Biochemist: The target is a PIN domain-containing protein from bacteria, and the sequence here may be only one domain of it. PIN domains are typically nucleases that cut RNA. The binder is an antibody Fv, a paired VH and VL, and I mark its chains H: and L:. Residues are numbered sequentially along each chain as shown, not by an antibody scheme.
Target sequence: MGQKRQTINRLPTVFIDSSVFFTAVNSPTGGSSKVFSLSREKFYLITSKVVLAETERNIRKKLLSFHLDRFFMLVNKLEVLEQLPNEKLIKKAEQAIVKKDAVILSEAKQAQADYLLTLDIKHFKTKKAKKFVMPTQIVTPKELLQ
Starting binder, which is the first baseline: VH: EVQLVESGGGLVQPGGSLRLSCAASEFTFSTKAMSWVRQAPGKGLEWVSVINQLGRPFYADSVKGRFTISRDNSKNTLYLQMNSLRAEDTGVYYCARLRFGLLDYWGQGTLVTVSS VL: DIQMTQSPSSLSASVGDRVTITCQASQDVSNDLNWYQQKPGKAPKLLIFDVSNLLTGVPSRFSASGSGTDFTFTISSLQPEDIATYYCHQNLNFVSTFGQGTRLEIK

This is the structural model for those sequences.
């Protein structure tokens, strides 16, 4: 018996938003990238198709083709959520956060993630957004890694 | 509980073509990367191709330019178009689901025989 | 592509024996090294991921270790149901490869 015993599903669940994903692609040595490197070691990383689509659009608009290759490689480090959109929950989220971020906030809550990881602190780290998503904690890569 | 059922195998002459299908059920197909792995008779496993959740394909060097992986998320079906087939392509072709780069569920396979 | 070299290619052992299989990568695969079991007539299944992590439901007699290019898979006390071919697998990048396999038989 010399081996540690883990399942992929026993680790803290971290929902990756598009700001963190984009930054992990663009900055391979930063905190966002470090979180991805700890996939299946310290964190169970998840995201949604909405986040993937938004991130890909931003990479195609602002970055180079090799960044797109890195994006597709990083998708291999996470689970894409199976859940269908919950329109009722999204409408409630629009009361807690700006409309453009409501889908992401609702998806993190619907997934029952332990953490919602974001660099967009102005929109996500408000009293209303925090209350809406509880018990999910809204954190930055720096806060998650401490 | 996850089910993957391959079909489309058969006997084909060198230079011919086949299209394999894999019907997926009991999971959300569109959110998973999917892979083909083959096994020649009496031999080991050889990874062939993967298509990710966004439809981006990747191939082993041995099949680049000859094989095309694709998916139809509306039909929960994975495909492998195999062209310019060679004797060394003979084997059982498995469909497999990918999570974190790990092949966590496999079908039972479909036999492809390339022979004169 | 990264080449994975497994040894031995086959072995016979008695019930209760300790069995060891090695796997060597042609280049550093970090901790992206996994082990699969294929029983006769069946599709493969995942046993161990990221070098040493047993998948839920895998018996504790299975273990593995290593890093970089050199990896070892062990069955501490061989059981009759462990008759299978075992494969190492690297998934460092989106192109993955398997070892040639080790066929395990009971004497």
């Amino acid at each position: 018996m010399g081996q540690k015993r883990q399942t992929i599903n026993r680790l803290p669940t971290v929902f990756i938003d598009s700001s963190v994903f984009f930054t992990a692609v663009n900055s391979p040595t930063g905190g966002s990238s470090k979180v991805f490197s700890l996939s299946r070691e310290k964190f169970y990383l998840i995201t949604s198709k909405v986040v993937l689509a938004e991130t890909e659009r931003n990479i195609r608009k602002k970055l180079l083709s090799f960044h797109l290759d890195r994006f597709f490689m990083l998708v291999n480090k996470l689970e894409v959520l199976e859940q269908l959109p919950n329109e009722k929950l999204i409408k409630k989220a629009e009361q807690a956060i700006v409309k453009k971020d409501a889908v992401i906030l609702s998806e993190a809550k619907q997934a029952q993630a332990d953490y919602l990881l974001t660099l967009d602190i102005k929109h996500f780290k408000t009293k209303k957004a925090k209350k809406f998503v509880m018990p999910t904690q809204i954190v930055t890569p720096k806060e998650l890694l401490q | 509980e996850v089910q993957l059922v391959e079909s489309g195998g058969g006997l084909v002459q060198p230079g011919g073509s086949l299209r394999l299908s894999c019907a997926a059920s009991e999971f959300t197909f569109s959110t998973k990367a999917m892979s083909w792995v083959r096994q020649a008779p009496g031999k080991g496993l050889e990874w062939v191709s993967v298509i990710n959740q966004l439809g981006r394909p990747f191939y082993a060097d041995s099949v680049k330019g000859r094989f095309t992986i694709s998916r139809d998320n509306s039909k929960n079906t994975l495909y492998l178009q195999m062209n310019s087939l060679r004797a060394e392509d003979t084997g059982v072709y498995y469909c497999a689901r990918l999570r974190f780069g790990l092949l966590d569920y496999w079908g039972q396979g479909t036999l492809v025989t390339v022979s004169s | 592509d990264i080449q994975m070299t497994q040894s031995p290619s086959s072995l016979s052992a008695s019930v209760g024996d300790r069995v060891t299989i090695t796997c060597q990568a042609s280049q550093d695969v970090s901790n992206d090294l996994n082990w699969y079991q294929q029983k006769p007539g069946k599709a493969p299944k995942l046993l161990i991921f990221d070098v040493s992590n047993l998948l839920t439901g895998v018996p504790s007699r299975f273990s593995a270790s290593g890093s970089g290019t050199d990896f070892t898979f062990t069955i501490s006390s061989l059981q009759p149901e462990d008759i299978a071919t075992y494969y190492c697998h690297q998934n460092l990048n989106f192109v993955s490869t398997f070892g040639q396999g080790t066929r395990l038989e009971i004497k």
What does the binding site look like?

Structural biologist: It combines helices with a nearby strand and loop. Target Leu52, Phe71 and Phe72 give it a greasy patch, and around that patch lie acids (Glu56, Glu79, Glu82) and bases (Arg40, Lys49, Arg60). In the starting model, H:Leu54 sits on the greasy patch, H:Lys32 pairs with target Glu79 and Glu82, H:Phe100 covers target Tyr44 and Leu78, and L:Asp32 and L:Asp50 pair with target Arg40. All of this is computed: the structures are models, and each effect on binding is a model's judgement of the interface, with nothing measured.

Biochemist: Start in CDR-H2, at the tip that meets the greasy patch. Could you give me your best estimate of whether H:leucine 54 to phenylalanine strengthens, weakens or preserves binding to the target?

Structural biologist: Weakens, by this estimate, so the baseline stays. H:Leu54 packs against target Leu52, Phe71 and Phe72. With phenylalanine, the model can't settle on a reliable placement, so there are no new contacts to read. Phenylalanine is just as greasy, so the likelier problem is its larger, flat ring.

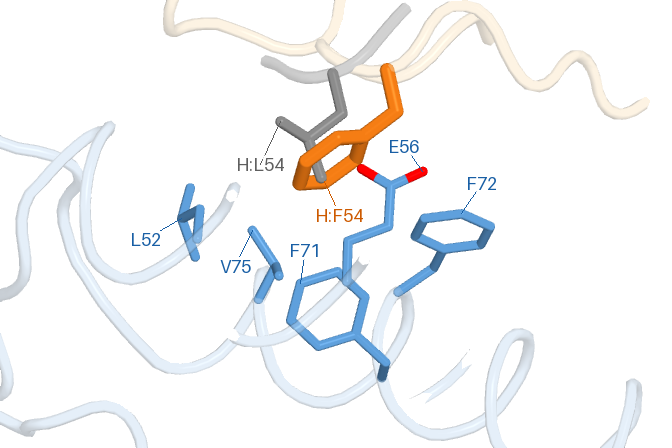
Close-up of H:leucine 54 to phenylalanine, with the old side chain in gray, the new one in orange and target residues Leu52, Glu56, Phe71, Phe72 and Val75 in blue. These views use one predicted model apiece and draw its polar contacts as dashes; the description keeps to bonds found in a majority of the models.

Biochemist: The next candidate pairs two replacements: H:leucine 54 to tyrosine, and L:aspartate 32 to glutamate in CDR-L1. Does the pair hurt the binder's binding?

Structural biologist: Yes, it is predicted to hurt binding badly, and the baseline stays. H:Leu54 loses its modelled packing on the greasy patch, and L:Asp32 loses its salt bridge with target Arg40. Neither new side chain is placed reliably. Tyrosine is bulky like phenylalanine and also brings a hydroxyl, while glutamate keeps the charge on a longer chain. Since they are made together, the damage can't be assigned to either one.

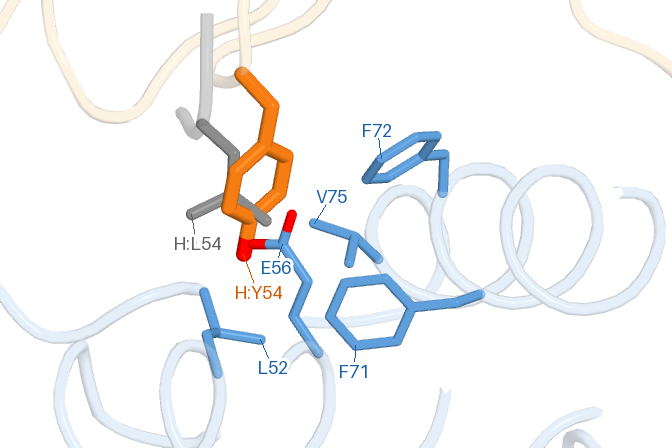
Close-up of H:leucine 54 to tyrosine, with target residues Leu52, Glu56, Phe71, Phe72 and Val75.

Biochemist: Now CDR-H3, next to H:Phe100. Is H:glycine 101 to arginine an upgrade over the baseline for binding?

Structural biologist: No, it's a steep predicted downgrade, and the baseline stays. H:Gly101 makes only slight contact with target Asn76, so little direct contact is at stake. The arginine has no dependable modelled position. A plausible reading is that this spot is too tight for a long side chain.

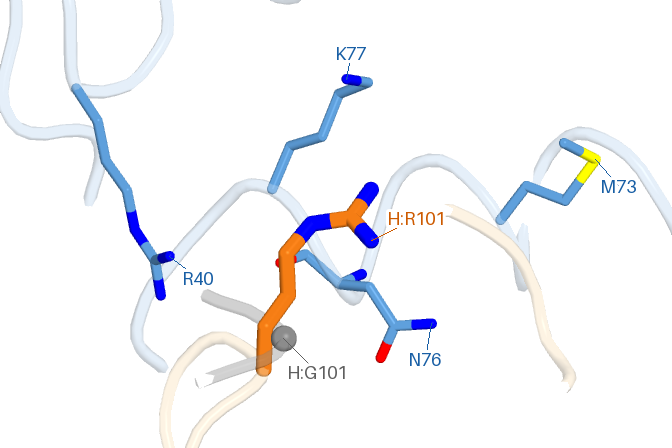
Close-up of H:glycine 101 to arginine, with target residues Arg40, Met73, Asn76 and Lys77.

Biochemist: Back to the CDR-H2 tip. Could you say whether H:leucine 54 to lysine is a favourable change for binding the target?

Structural biologist: Unfavourable, and by a large predicted margin, so leucine stays in the baseline. The packing on target Leu52, Phe71 and Phe72 is again replaced by an uncertain placement. Lysine puts a charge where leucine offers a greasy surface to greasy neighbours, which is probably a poor exchange.

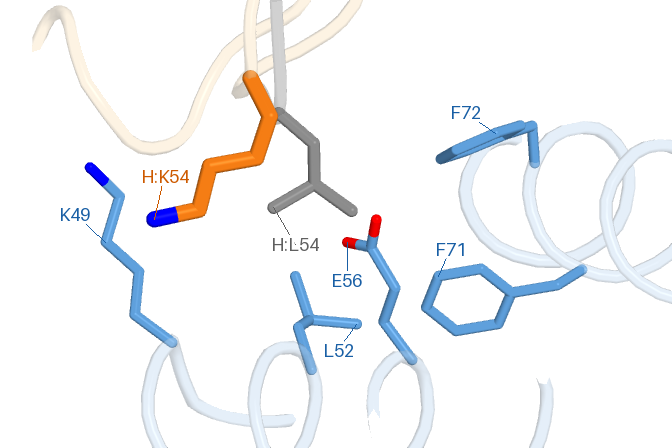
Close-up of H:leucine 54 to lysine, laid onto the earlier design's pose, with target residues Lys49, Leu52, Glu56, Phe71 and Phe72.

Biochemist: On the light chain, could you give me your best estimate of whether L:leucine 55 to glutamine, in CDR-L2, strengthens, weakens or preserves binding?

Structural biologist: Strengthens, by this estimate, and it becomes part of the new baseline. Neither the leucine nor the glutamine holds a steady contact with the target. Elsewhere, L:Phe94 gains packing on target Asp69, while L:Leu54 and L:Ser63 lose theirs on target Gln3. Those shifts don't clearly explain the gain.

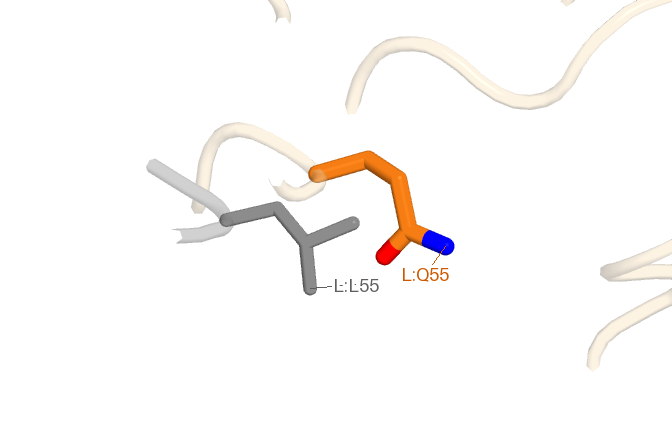
Close-up of L:leucine 55 to glutamine, with no target residue close enough to be drawn.

Biochemist: L:Phe94 lies in CDR-L3. Does L:phenylalanine 94 to glutamine hurt the binder's binding?

Structural biologist: No, it is predicted to help by a large margin, and it joins the baseline. L:Phe94 packs on target Asp69 and Met73. In the model, the glutamine side chain instead hydrogen-bonds to target Asn76 and to the backbone of target Phe72, and it also packs on Phe72. A polar side chain probably suits these polar partners better than a ring that can't hydrogen-bond through its side chain in the usual way.

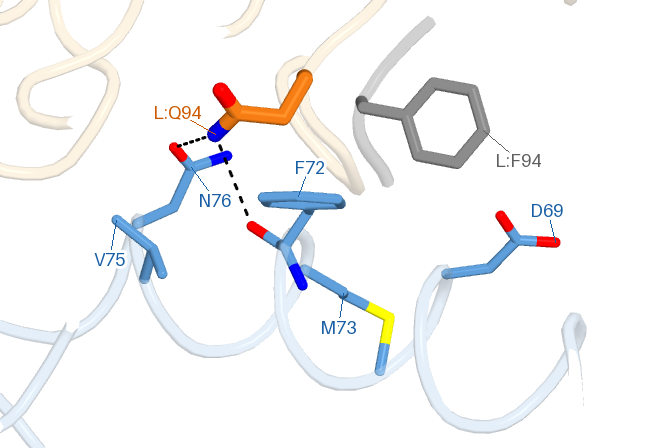
Close-up of L:phenylalanine 94 to glutamine, with target residues Asp69, Phe72, Met73, Val75 and Asn76.

Biochemist: Staying in CDR-L3, is L:leucine 92 to arginine an upgrade over the baseline?

Structural biologist: No, it's a sideways move in the prediction, and the baseline keeps leucine. Both side chains pack on target Met73. The arginine also comes near target Lys77, and L:Asn93 loses its own packing on Met73. Two positive charges close together may offset whatever the longer chain offers.

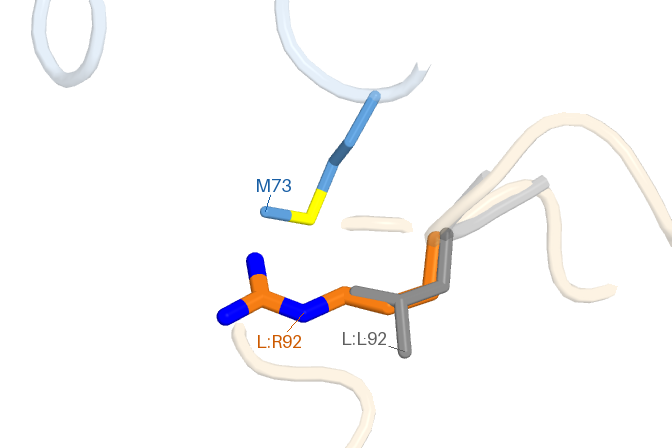
Close-up of L:leucine 92 to arginine, with target residue Met73.

Biochemist: H:Arg99 is in CDR-H3 and faces an acid. Could you say whether H:arginine 99 to histidine is a favourable change for binding the target?

Structural biologist: Neutral, by prediction, so arginine stays in the baseline. H:Arg99 has a salt bridge with target Glu79 and a hydrogen bond to target Tyr44. Histidine keeps only packing on Glu79. Losing both polar contacts at so little predicted cost suggests that they contribute little here.

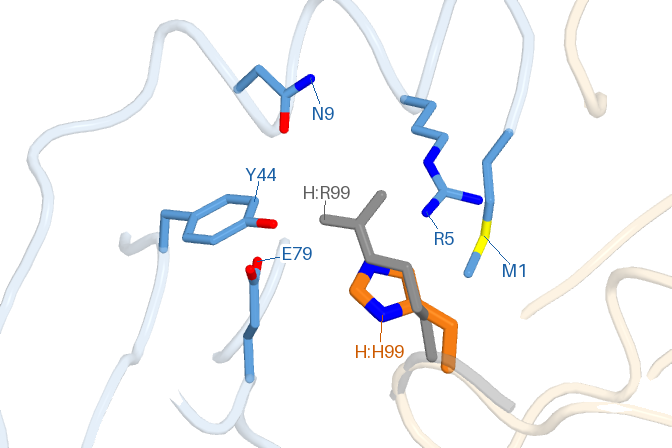
Close-up of H:arginine 99 to histidine, with target residues Met1, Arg5, Asn9, Tyr44 and Glu79.

Biochemist: Could you give me your best estimate of whether H:leucine 54 to arginine, at the CDR-H2 tip, strengthens, weakens or preserves binding?

Structural biologist: Weakens, by this estimate, and severely, so the baseline is unchanged. H:Leu54 now packs on target Leu52, Ala53 and Phe71. The arginine gains a salt bridge with target Glu56 and packs on target Phe72, but it sits near target Arg60, and the whole modelled pose shifts. One salt bridge probably doesn't repay the lost greasy packing and the nearby like charge.

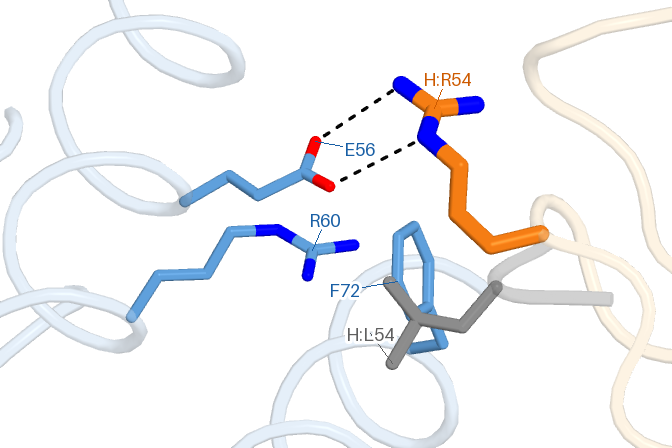
Close-up of H:leucine 54 to arginine, with the old binder laid onto the new pose and target residues Glu56, Arg60 and Phe72.

Biochemist: At the CDR-H3 glycine, does H:glycine 101 to proline hurt the binder's binding?

Structural biologist: Yes, the predicted loss is large, and glycine stays in the baseline. H:Gly101 only grazes target Asn76, and the proline variant has no trustworthy modelled placement. Proline is far smaller than arginine but stiffens the backbone, so this loop may need glycine's freedom as well as its small size.

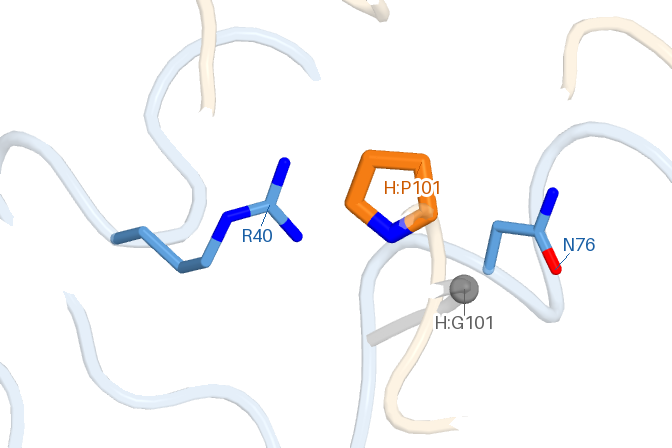
Close-up of H:glycine 101 to proline, laid onto the earlier design's pose, with target residues Arg40 and Asn76.

Biochemist: Next to H:Leu54 in CDR-H2, is H:glutamine 53 to phenylalanine an upgrade over the baseline?

Structural biologist: No, it's a large predicted downgrade, and glutamine stays. H:Gln53 packs on target Val80. Phenylalanine packs on Val80 plus target Leu52 and Val75, while H:Leu54 loses its contact with target Ala53. The new side chain touches more of the target, so the contacts alone don't account for so large a drop.

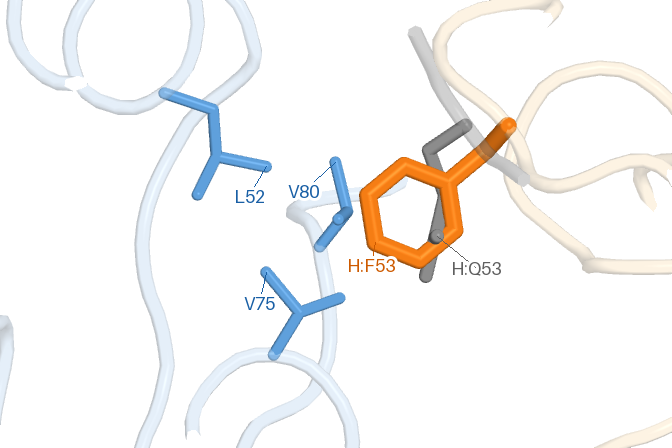
Close-up of H:glutamine 53 to phenylalanine, with target residues Leu52, Val75 and Val80.

Biochemist: In CDR-H1, could you say whether H:serine 30 to threonine is a favourable change for binding the target?

Structural biologist: Neither favourable nor harmful, by prediction, and the baseline keeps serine. The backbone of residue 30 hydrogen-bonds to target Lys49 with either side chain. Threonine adds only a methyl group, which seems to matter little while that bond holds.

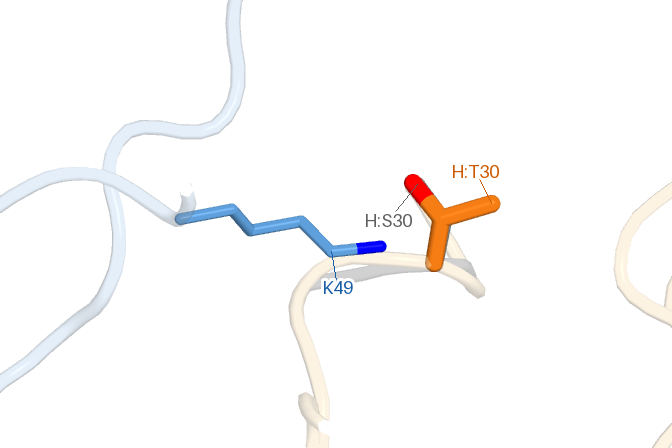
Close-up of H:serine 30 to threonine, with target residue Lys49.

Biochemist: The next candidate has two replacements, H:asparagine 52 to phenylalanine in CDR-H2 and H:arginine 99 to leucine in CDR-H3. Could you give me your best estimate of whether the pair strengthens, weakens or preserves binding?

Structural biologist: Strengthens, by this estimate, and both enter the baseline. H:Asn52 hardly meets target Phe72, whereas H:Phe52 packs on target Phe72, Val75 and Asn76. H:Leu99 gives up the polar contacts with target Tyr44 and Glu79 but still packs on Glu79. The modelled pose also shifts. The added greasy contact at residue 52 is a likely contributor, though the pair can't show which replacement matters more.

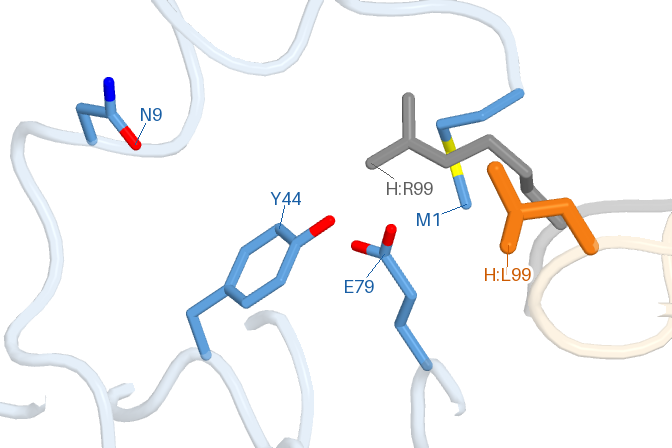
Close-up of H:arginine 99 to leucine, with target residues Met1, Asn9, Tyr44 and Glu79.

Biochemist: H:Phe100 sits at the heart of CDR-H3. Does H:phenylalanine 100 to threonine hurt the binder's binding?

Structural biologist: Yes, it is predicted to hurt binding, and phenylalanine stays in the baseline. H:Phe100 packs on target Arg40, Tyr44, Lys77, Leu78 and Glu79. Threonine keeps packing on Tyr44, Leu78 and Glu79 and adds a backbone hydrogen bond to Arg40. New polar contacts appear elsewhere too, but they probably don't make up for the smaller side chain's lost surface.

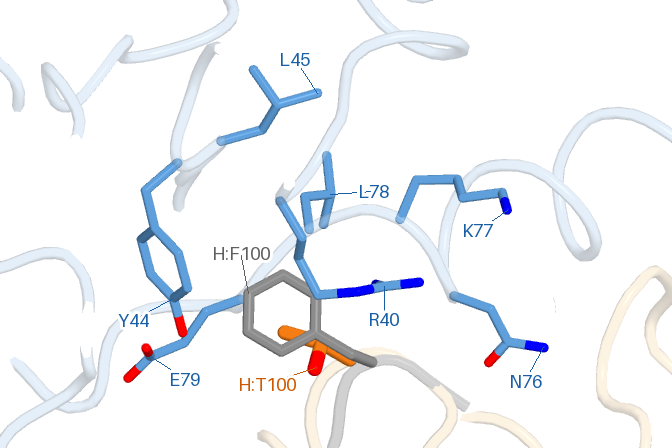
Close-up of H:phenylalanine 100 to threonine, with target residues Arg40, Tyr44, Leu45, Asn76, Lys77, Leu78 and Glu79.

Biochemist: Is H:glycine 101 to leucine, in the same loop, an upgrade over the baseline?

Structural biologist: No, it's a large predicted downgrade, and the baseline stands. Glycine's slight touch on target Asn76 goes, and leucine finds no lasting contact of its own. The modelled pose shifts, and H:Phe52 loses its packing on target Val75. As with arginine and proline, a side chain here probably disturbs the fit.

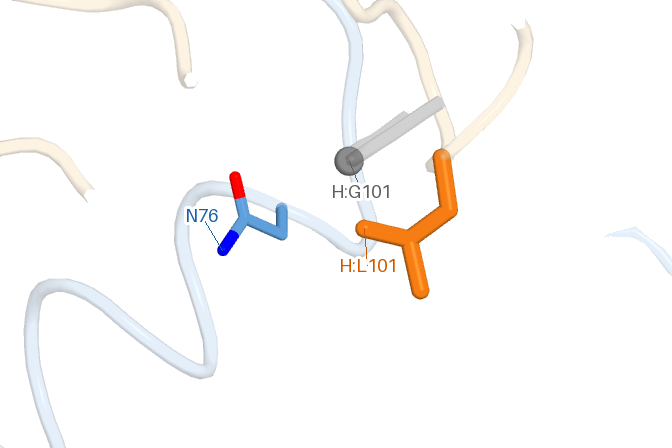
Close-up of H:glycine 101 to leucine, with target residue Asn76.

Biochemist: Which design is the overall best, then?

Structural biologist: It is the one carrying L:leucine 55 to glutamine, L:phenylalanine 94 to glutamine, H:asparagine 52 to phenylalanine and H:arginine 99 to leucine. It is predicted to bind far better than the starting binder, though whether it really binds is unknown.
Final binder: VH: EVQLVESGGGLVQPGGSLRLSCAASEFTFSTKAMSWVRQAPGKGLEWVSVIFQLGRPFYADSVKGRFTISRDNSKNTLYLQMNSLRAEDTGVYYCARLLFGLLDYWGQGTLVTVSS VL: DIQMTQSPSSLSASVGDRVTITCQASQDVSNDLNWYQQKPGKAPKLLIFDVSNLQTGVPSRFSASGSGTDFTFTISSLQPEDIATYYCHQNLNQVSTFGQGTRLEIK

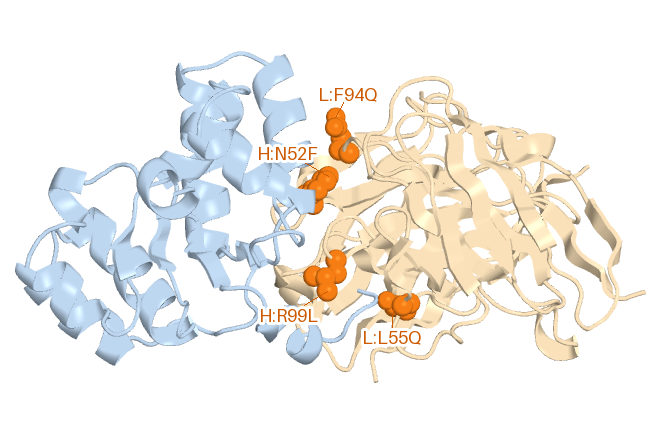
The whole final complex, with the target in pale blue, the binder in pale orange and the side chains that differ from the start as orange spheres.

Biochemist: What does this target want from a binder?

Structural biologist: The predictions favour leucine at H:54, against target Leu52 and Ala53; larger aromatic or positively charged replacements all fare worse, although tyrosine is tried only alongside a second change. They favour a broad aromatic at H:100, over target Tyr44 and Leu78, and bare glycine at H:101, where arginine, proline and leucine all cost a great deal.

Biochemist: And the positions around those?

Structural biologist: At L:94, they favour a polar side chain that can hydrogen-bond; in the final model, L:Gln94 bonds to target Asp69. Phenylalanine at H:52 looks useful against target Phe72 and Val75, and H:99 doesn't seem to need its positive charge, but the gain there comes from a joint change. More greasy surface isn't always better, since phenylalanine at H:53 does badly. L:Gln55 helps for no visible reason. The final model also keeps charge pairs worth respecting, H:Lys32 with target Glu82 and L:Asp50 with target Arg40, though neither binder residue is varied here. What to avoid is bulk at H:101, charge at H:54, and positive charge near target Arg60 or Lys77 without a clear gain to pay for it.